# Design review: a minibinder against an acyl-CoA dehydrogenase/oxidase

The target was an acyl-CoA dehydrogenase/oxidase from Pseudomonadota.

Target sequence: MSIPLDDILTRLRGSAVERDARGGHAAAEKTLLREAGLLRLSIPRAFGGDELSWQEIYAVVRKVASVDSALGHVLAFHHLQVATVLIYGNPEQIARLLGHTIEHQCWWGNGMNPRDRRLVAQRNPSGLQLNGVKSFCSGTVGAHLMTLSAVVDAAQRPLLAVVSTTHPGIGIVDDWNPIGQRQTDSNSISFNQVPVAERNVLLWPEQEPTPFHTLRNCLAQLVLTNLYLGIAEGAFAEAKTYAHTQAQPWLASSAEHAVDDLFTQNRFGEMHVHIAGARALAERAAELADRAFARGPALTAAERAEVAVAVAESKVLAHRAGLFVSQELFDVTGARGTKASLGFDRFWRNVRTHTLHDPIDYKLNMLGRWSLKGDLPDPQLYA

Starting binder sequence: SAQAERYRAESMEAFRQAMKLIDTEDLSKANKQRIANLFGKMLVLSRKLGGDTKIVQLIYIYYS

This is the structural model for those sequences.
Amino acid sequence: MSIPLDDILTRLRGSAVERDARGGHAAAEKTLLREAGLLRLSIPRAFGGDELSWQEIYAVVRKVASVDSALGHVLAFHHLQVATVLIYGNPEQIARLLGHTIEHQCWWGNGMNPRDRRLVAQRNPSGLQLNGVKSFCSGTVGAHLMTLSAVVDAAQRPLLAVVSTTHPGIGIVDDWNPIGQRQTDSNSISFNQVPVAERNVLLWPEQEPTPFHTLRNCLAQLVLTNLYLGIAEGAFAEAKTYAHTQAQPWLASSAEHAVDDLFTQNRFGEMHVHIAGARALAERAAELADRAFARGPALTAAERAEVAVAVAESKVLAHRAGLFVSQELFDVTGARGTKASLGFDRFWRNVRTHTLHDPIDYKLNMLGRWSLKGDLPDPQLYA
Amino acid sequence: SAQAERYRAESMEAFRQAMKLIDTEDLSKANKQRIANLFGKMLVLSRKLGGDTKIVQLIYIYYS
Repeated sequence: MSIPLDDILTRLRGSAVERDARGGHAAAEKTLLREAGLLRLSIPRAFGGDELSWQEIYAVVRKVASVDSALGHVLAFHHLQVATVLIYGNPEQIARLLGHTIEHQCWWGNGMNPRDRRLVAQRNPSGLQLNGVKSFCSGTVGAHLMTLSAVVDAAQRPLLAVVSTTHPGIGIVDDWNPIGQRQTDSNSISFNQVPVAERNVLLWPEQEPTPFHTLRNCLAQLVLTNLYLGIAEGAFAEAKTYAHTQAQPWLASSAEHAVDDLFTQNRFGEMHVHIAGARALAERAAELADRAFARGPALTAAERAEVAVAVAESKVLAHRAGLFVSQELFDVTGARGTKASLGFDRFWRNVRTHTLHDPIDYKLNMLGRWSLKGDLPDPQLYA
Repeated sequence: SAQAERYRAESMEAFRQAMKLIDTEDLSKANKQRIANLFGKMLVLSRKLGGDTKIVQLIYIYYS
């Protein structure tokens, strides 16, 4: 059954403030997204999916994030794992894993952070066995499958693999309690003697990633870009509604209505420009990512680098727009806008939390080195 | 259209049959040929529907 996106957004908006305060796993809302068919957006049409472009998928993500950015994150990261299979998988793995995903309406969790080296894969006579812990594993509560990275024999490059999240050796540590993005369920996951079938290994440590493999990093960074942008758009929309319906002009203003106050208008103008600039770069980066995705294994390092640069540009502007708009919201809503039942502070808490995923200083440095010296982005540095 | 719906249903049935064969993990030439034939059928149907055939073609070649 397909539910119109606007109806989904209305339902999510109606409980967003309460769910932000509660935290934890958004089981009912994740079921709503699953039943609405939002888990198949990226899956090939030949398998029964929608085969949307990344530009189209990110537009859906922005809309969801504008009302609930934690659910926007979990939805986007599900599609990132589908993309991981499409990018790394051989034809058998693609058919089998994505066919299974469609047949069982699977939700995908994320365990890919290779910098967390505490998850180890050990070789034994019956195959590979996982032991250890991986932190920041978004979307694994109630999931069916997950991608992960693991250390093998102290090798520098990780093994990349898929596992079932229902295996009894997989445990949720239940340690996700940040000030924002409270329902991403980005818990630590423990692994106790979890087998990995060799047919589910997407990349062995001795295999060097191709430019096409590293396109996954660009898609991941674009998730962040579109979440920050969606938060900014959500905060702007709430500020606008409040300005029209609740806000009063300051005592020194000559305007009868808040929306007619010149300084209020100027602040909305500044918020608008931040959003418009970030959106333009985000859409351009998504278009380039779609072209690179279509190139498949023929993607060159130079083509991949152009995508990474566009993605970094968009992420810097979306980061700035998210922080600026979520903070500026209070200067157009005033002291009464701080009422806890409005939950306006959740936009800042969400974007402040999420923008700590990786520092934009390193994106700016990468862009400086590219523009000054032609240095290619390093895929191992979140690029 | 009713014809497009029939093509999609035929393609999905071929896909389901292919998944069952893939799940057996039978790597014999005969089983690979059966899988290839099913993806070949999917390829023809996808072309009649006007869709992107790239992924189906890659899988077809892999089993051929």

All structures and effects on binding described here were computed by a prediction model, not measured in a laboratory.

## Trial 1: p.Met19Val

The swap p.Met19Val, in the binder's first helix, was predicted to stabilize the complex greatly. Methionine had rested against target Ala95 and Arg96, whereas valine only grazed these residues, Gly99 and His100. Binder Asp23 also gained a hydrogen bond to target His100. Methionine may have fitted poorly against that particular patch. This variant became the running best.

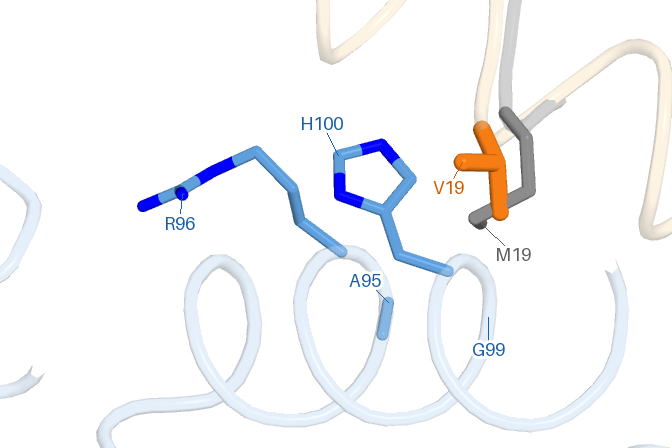
The swap p.Met19Val, with the old side chain in gray, the new one in orange, and target Ala95, Arg96, Gly99 and His100 in blue. Here and below, any dashes link polar atoms that lie close in one sampled model; the discussion ignores those that don't recur across predictions.

## Trial 2: p.Val19Arg

At the same position, p.Val19Arg left predicted stability about unchanged. Arginine lay against target Gly99 and formed a salt bridge with Glu103, but binder Asp23 lost its hydrogen bond and binder Ile59 lost contact with target Ala95. The gains and losses may have cancelled, and Val19 stayed.

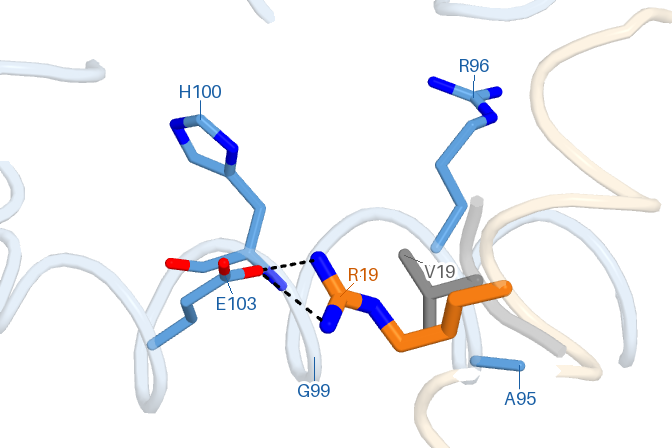
The swap p.Val19Arg beside target Ala95, Arg96, Gly99, His100 and Glu103.

## Trial 3: p.Tyr62Met

In the binder's third helix, p.Tyr62Met was predicted to destabilize the complex and was set aside. Methionine met target Pro91 and Glu92 as tyrosine had. Despite new contacts elsewhere, binder Ile59 parted from target Ala95, and binder Tyr63 from target Glu92. The rigid ring may have supported this neighboring packing better than a flexible chain.

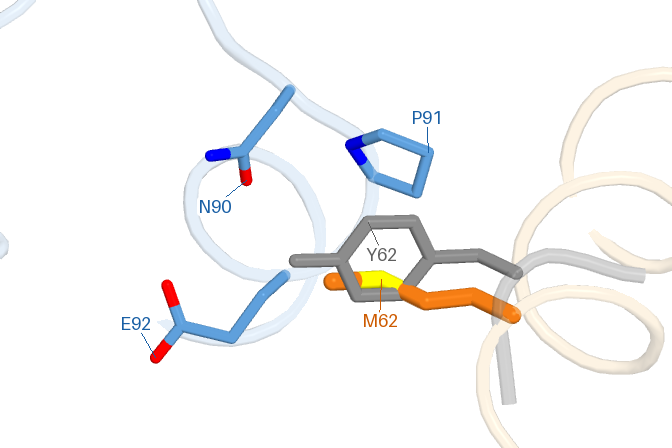
Target Asn90, Pro91 and Glu92 around p.Tyr62Met.

## Trial 4: p.Tyr63Lys

A large destabilization was predicted for p.Tyr63Lys, near the end of the same helix. Tyrosine had leaned on target Glu92, but with lysine the binder could not be placed reliably. A charge complementary to the glutamate was apparently no substitute for tyrosine, which was kept.

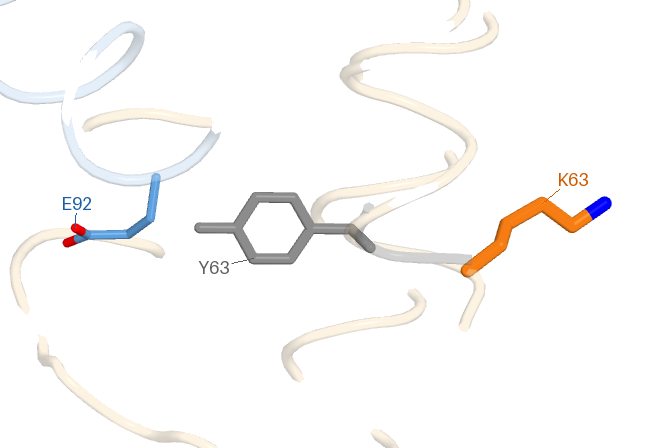
The p.Tyr63Lys variant laid onto the earlier design's pose, beside target Glu92.

## Trial 5: p.Tyr63Phe

The swap p.Tyr63Phe was predicted to destabilize the complex severely. Phenylalanine preserved the contact with target Glu92. Elsewhere, binder Asp23 lost its bond to target His100, while new contacts formed with target Ala46, Glu51 and Ala95. The tyrosine hydroxyl seemed to matter, although the contacts did not show why. Tyr63 again stayed.

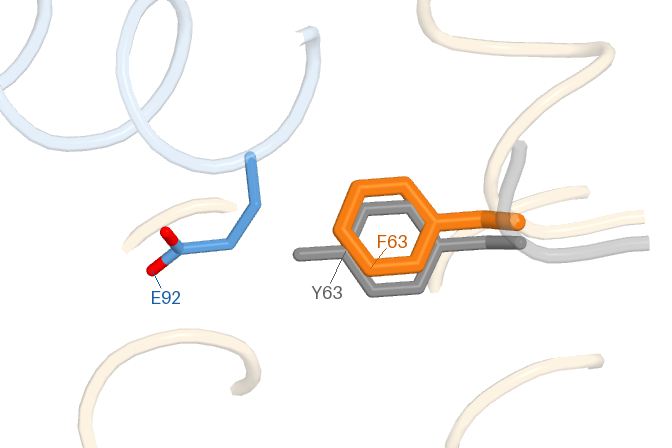
The swap p.Tyr63Phe next to target Glu92.

## Trial 6: p.Ile22Leu

With p.Ile22Leu in the first helix, the complex was predicted to be less stable. Leucine retained the contact with target Arg96 and the backbone hydrogen bond to Arg199, but sat against Ala95 instead of Glu92. Binder Val19 also settled against target Gly99. Isoleucine's branching may have suited the surface by Glu92 better, and it was retained.

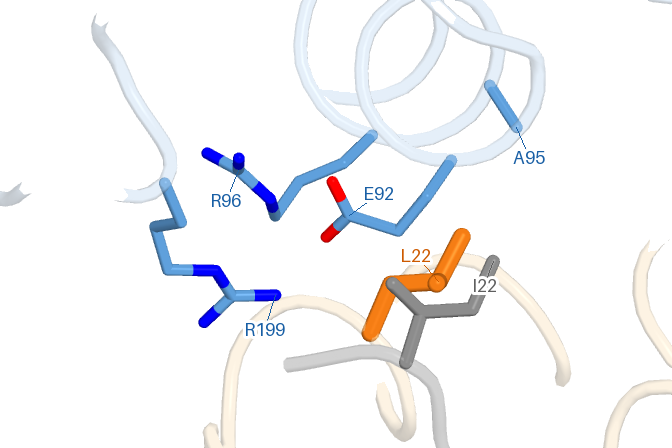
The swap p.Ile22Leu among target Glu92, Ala95, Arg96 and Arg199.

## Trial 7: p.Ile59Gln

The third-helix swap p.Ile59Gln was predicted to destabilize the complex greatly and was dropped. Isoleucine had covered a nonpolar patch formed by target Phe47, Pro91 and Ala95. The variant yielded no dependable binding arrangement, plausibly because burying a polar amide on that patch was costly.

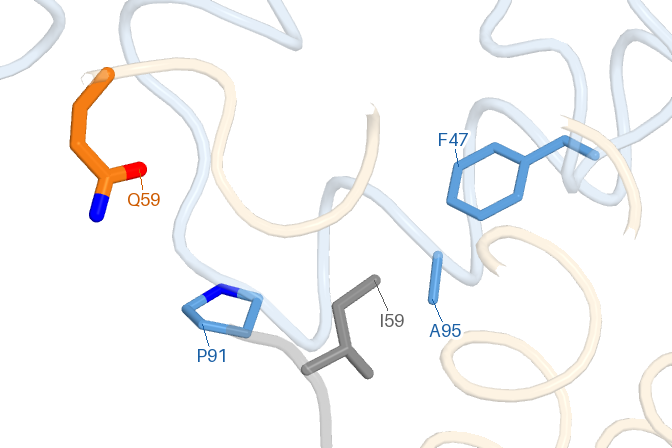
The p.Ile59Gln variant superimposed on the earlier design's pose, with target Phe47, Pro91 and Ala95.

## Trial 8: p.Phe39Trp

Predicted stability fell sharply with p.Phe39Trp, in the binder's second helix. Phenylalanine had only brushed target Phe47 and Ala95, and tryptophan made no consistent contact with the target. The binder shifted, and its Asp23 lost the bond to target His100. The larger ring may have disturbed the packing of the binder's helices. Phe39 remained.

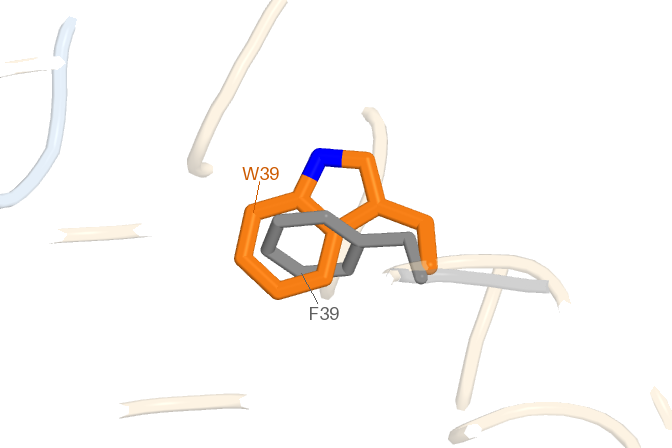
The swap p.Phe39Trp, with the old binder laid onto the new pose and no target residue near enough to draw.

## Trial 9: p.Ser11Phe

In the first helix, p.Ser11Phe was predicted to be strongly destabilizing and was not carried forward. Serine had scarcely reached target Ala46, whereas phenylalanine pressed against it. Binder Asp23 added a backbone hydrogen bond to target Arg199, and binder Ile55 met target Phe47. These added contacts did not explain the result.

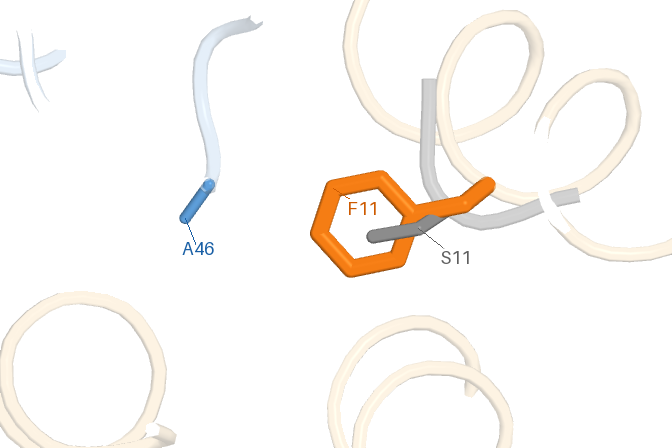
The swap p.Ser11Phe beside target Ala46.

## Trial 10: p.Gly51Tyr

The swap p.Gly51Tyr, in the loop before the third helix, was predicted to stabilize the complex. Glycine had made no lasting contact, while tyrosine lay against target Arg45 and Ala46. Binder Ile55 also gained contact with target Phe47. The ring probably extended the interface over surface that glycine could not reach. This design, carrying Val19 and Tyr51, became the running best.

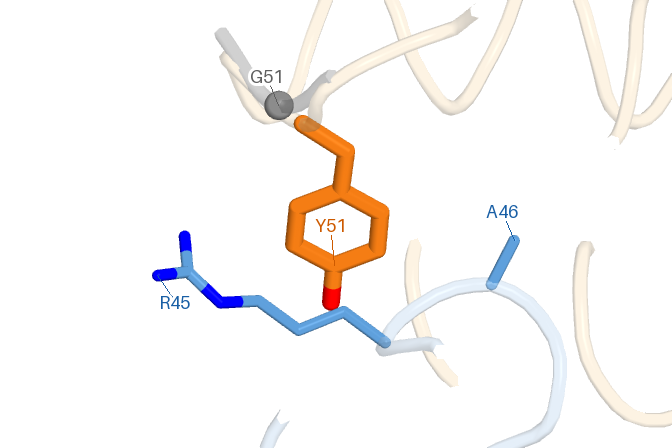
Target Arg45 and Ala46 alongside p.Gly51Tyr.

## Trial 11: p.Ile55Tyr

Little change in stability was predicted for p.Ile55Tyr, in the third helix. Both side chains touched target Ile94, but tyrosine exchanged the contact with Phe47 for Pro44 and Leu86. One set of nonpolar contacts seemed about as useful as the other, and Ile55 stayed.

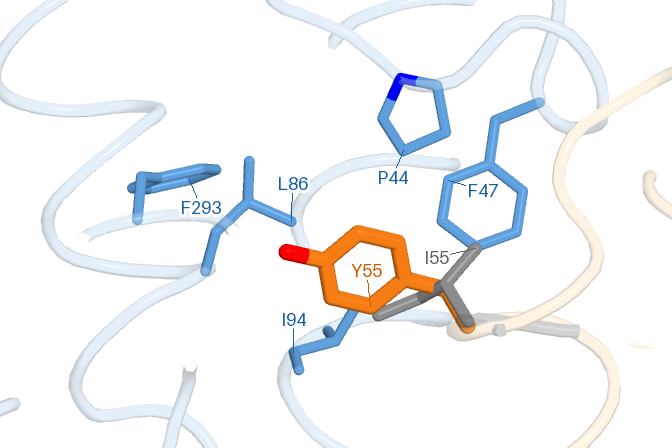
The swap p.Ile55Tyr among target Pro44, Phe47, Leu86, Ile94 and Phe293.

## Trial 12: p.Glu25Gly

In the loop after the first helix, p.Glu25Gly was predicted to be roughly neutral. Glutamate had rested on target Arg199 and formed a salt bridge with it, while glycine hardly touched it. Binder Asp23 gained a backbone hydrogen bond to that arginine, and binder Ile59 lost contact with target Ala95. The salt bridge may have contributed little. The running best was unchanged.

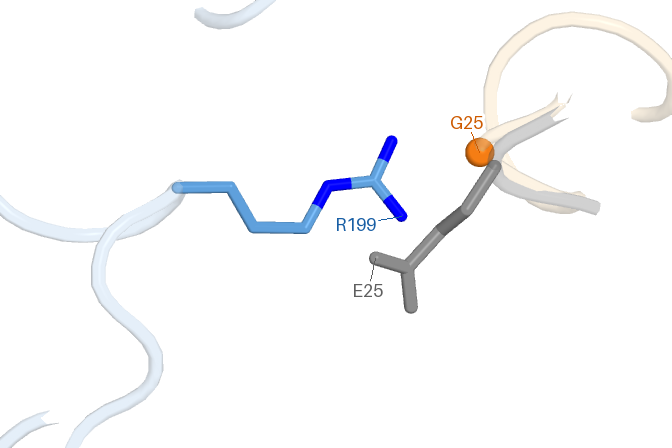
The swap p.Glu25Gly near target Arg199.

## Trial 13: p.Glu25Gln

The swap p.Glu25Gln was predicted neither to stabilize nor to destabilize the complex appreciably. Glutamine kept the packing against target Arg199 without the salt bridge. Together with the glycine result, this suggested that the charge was dispensable, though Glu25 was retained.

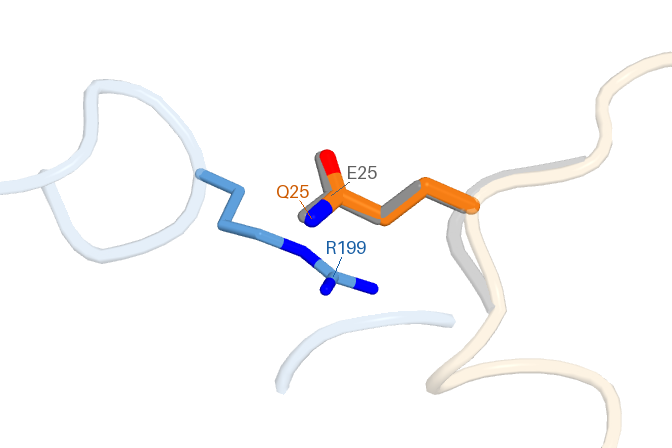
Target Arg199 next to p.Glu25Gln.

## Trial 14: p.Tyr51Trp

Predicted stability held about level with p.Tyr51Trp. Tryptophan covered target Arg45 and Ala46 just as tyrosine had, so the larger ring apparently offered this loop nothing extra. Tyr51 stayed.

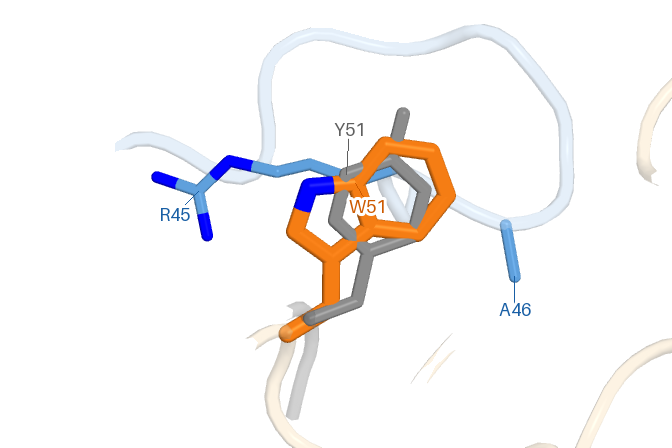
The swap p.Tyr51Trp beside target Arg45 and Ala46.

## Trial 15: p.Phe15Tyr

The first-helix swap p.Phe15Tyr made little difference to predicted stability. Tyrosine kept the contacts with target Phe47, Ala95 and Gly99 and added hydrogen bonds to the backbone of Ala95 and Gly99, while binder Met42 lost contact with target Ala46. That loss, or the cost of stripping water from the hydroxyl, may have offset the new bonds. Phe15 was kept.

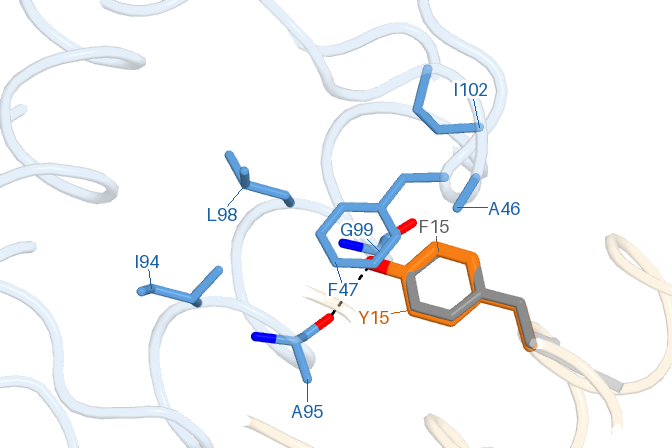
The swap p.Phe15Tyr among target Ala46, Phe47, Ile94, Ala95, Leu98, Gly99 and Ile102.

## The best design

The best design overall came from trial 10. It combined p.Met19Val and p.Gly51Tyr and was predicted to form a far more stable complex than the starting binder, with a confidently modelled interface.

Final binder sequence: SAQAERYRAESMEAFRQAVKLIDTEDLSKANKQRIANLFGKMLVLSRKLGYDTKIVQLIYIYYS

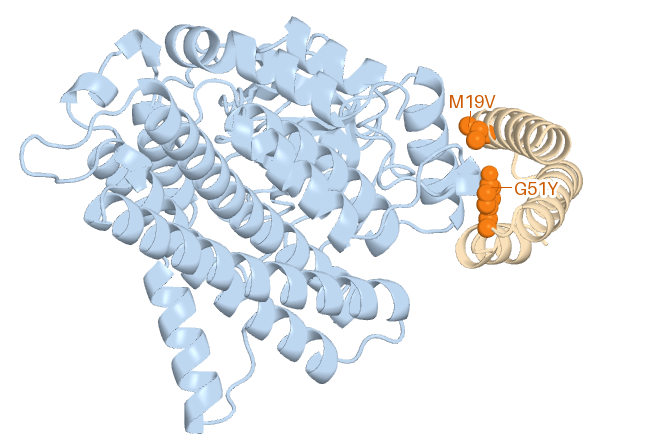
The whole final complex, with the target in pale blue, the binder in pale orange and the side chains that differ from the start as orange spheres.

## What this target wants from a binder

The predictions favored nonpolar coverage of target Phe47, Pro91, Ile94 and Ala95, supplied by binder Met12, Phe15, Met42, Ile55, Leu58 and Ile59, although positions 12, 42 and 58 were never varied. Around target Glu92, they preferred binder Ile22, Tyr62 and Tyr63 to every replacement tried. They also favored valine or arginine over methionine at binder position 19, and tyrosine or tryptophan at position 51 to cover target Arg45 and Ala46. Binder positions 15 and 55 tolerated tyrosine, and position 25 did not need a charge.

On the binder, the predictions argued against glutamine at 59, leucine at 22, methionine at 62, lysine or even phenylalanine at 63, and added aromatic bulk at 11 or 39. Extra hydrogen bonds, salt bridges or packing did not by themselves ensure a more stable predicted complex.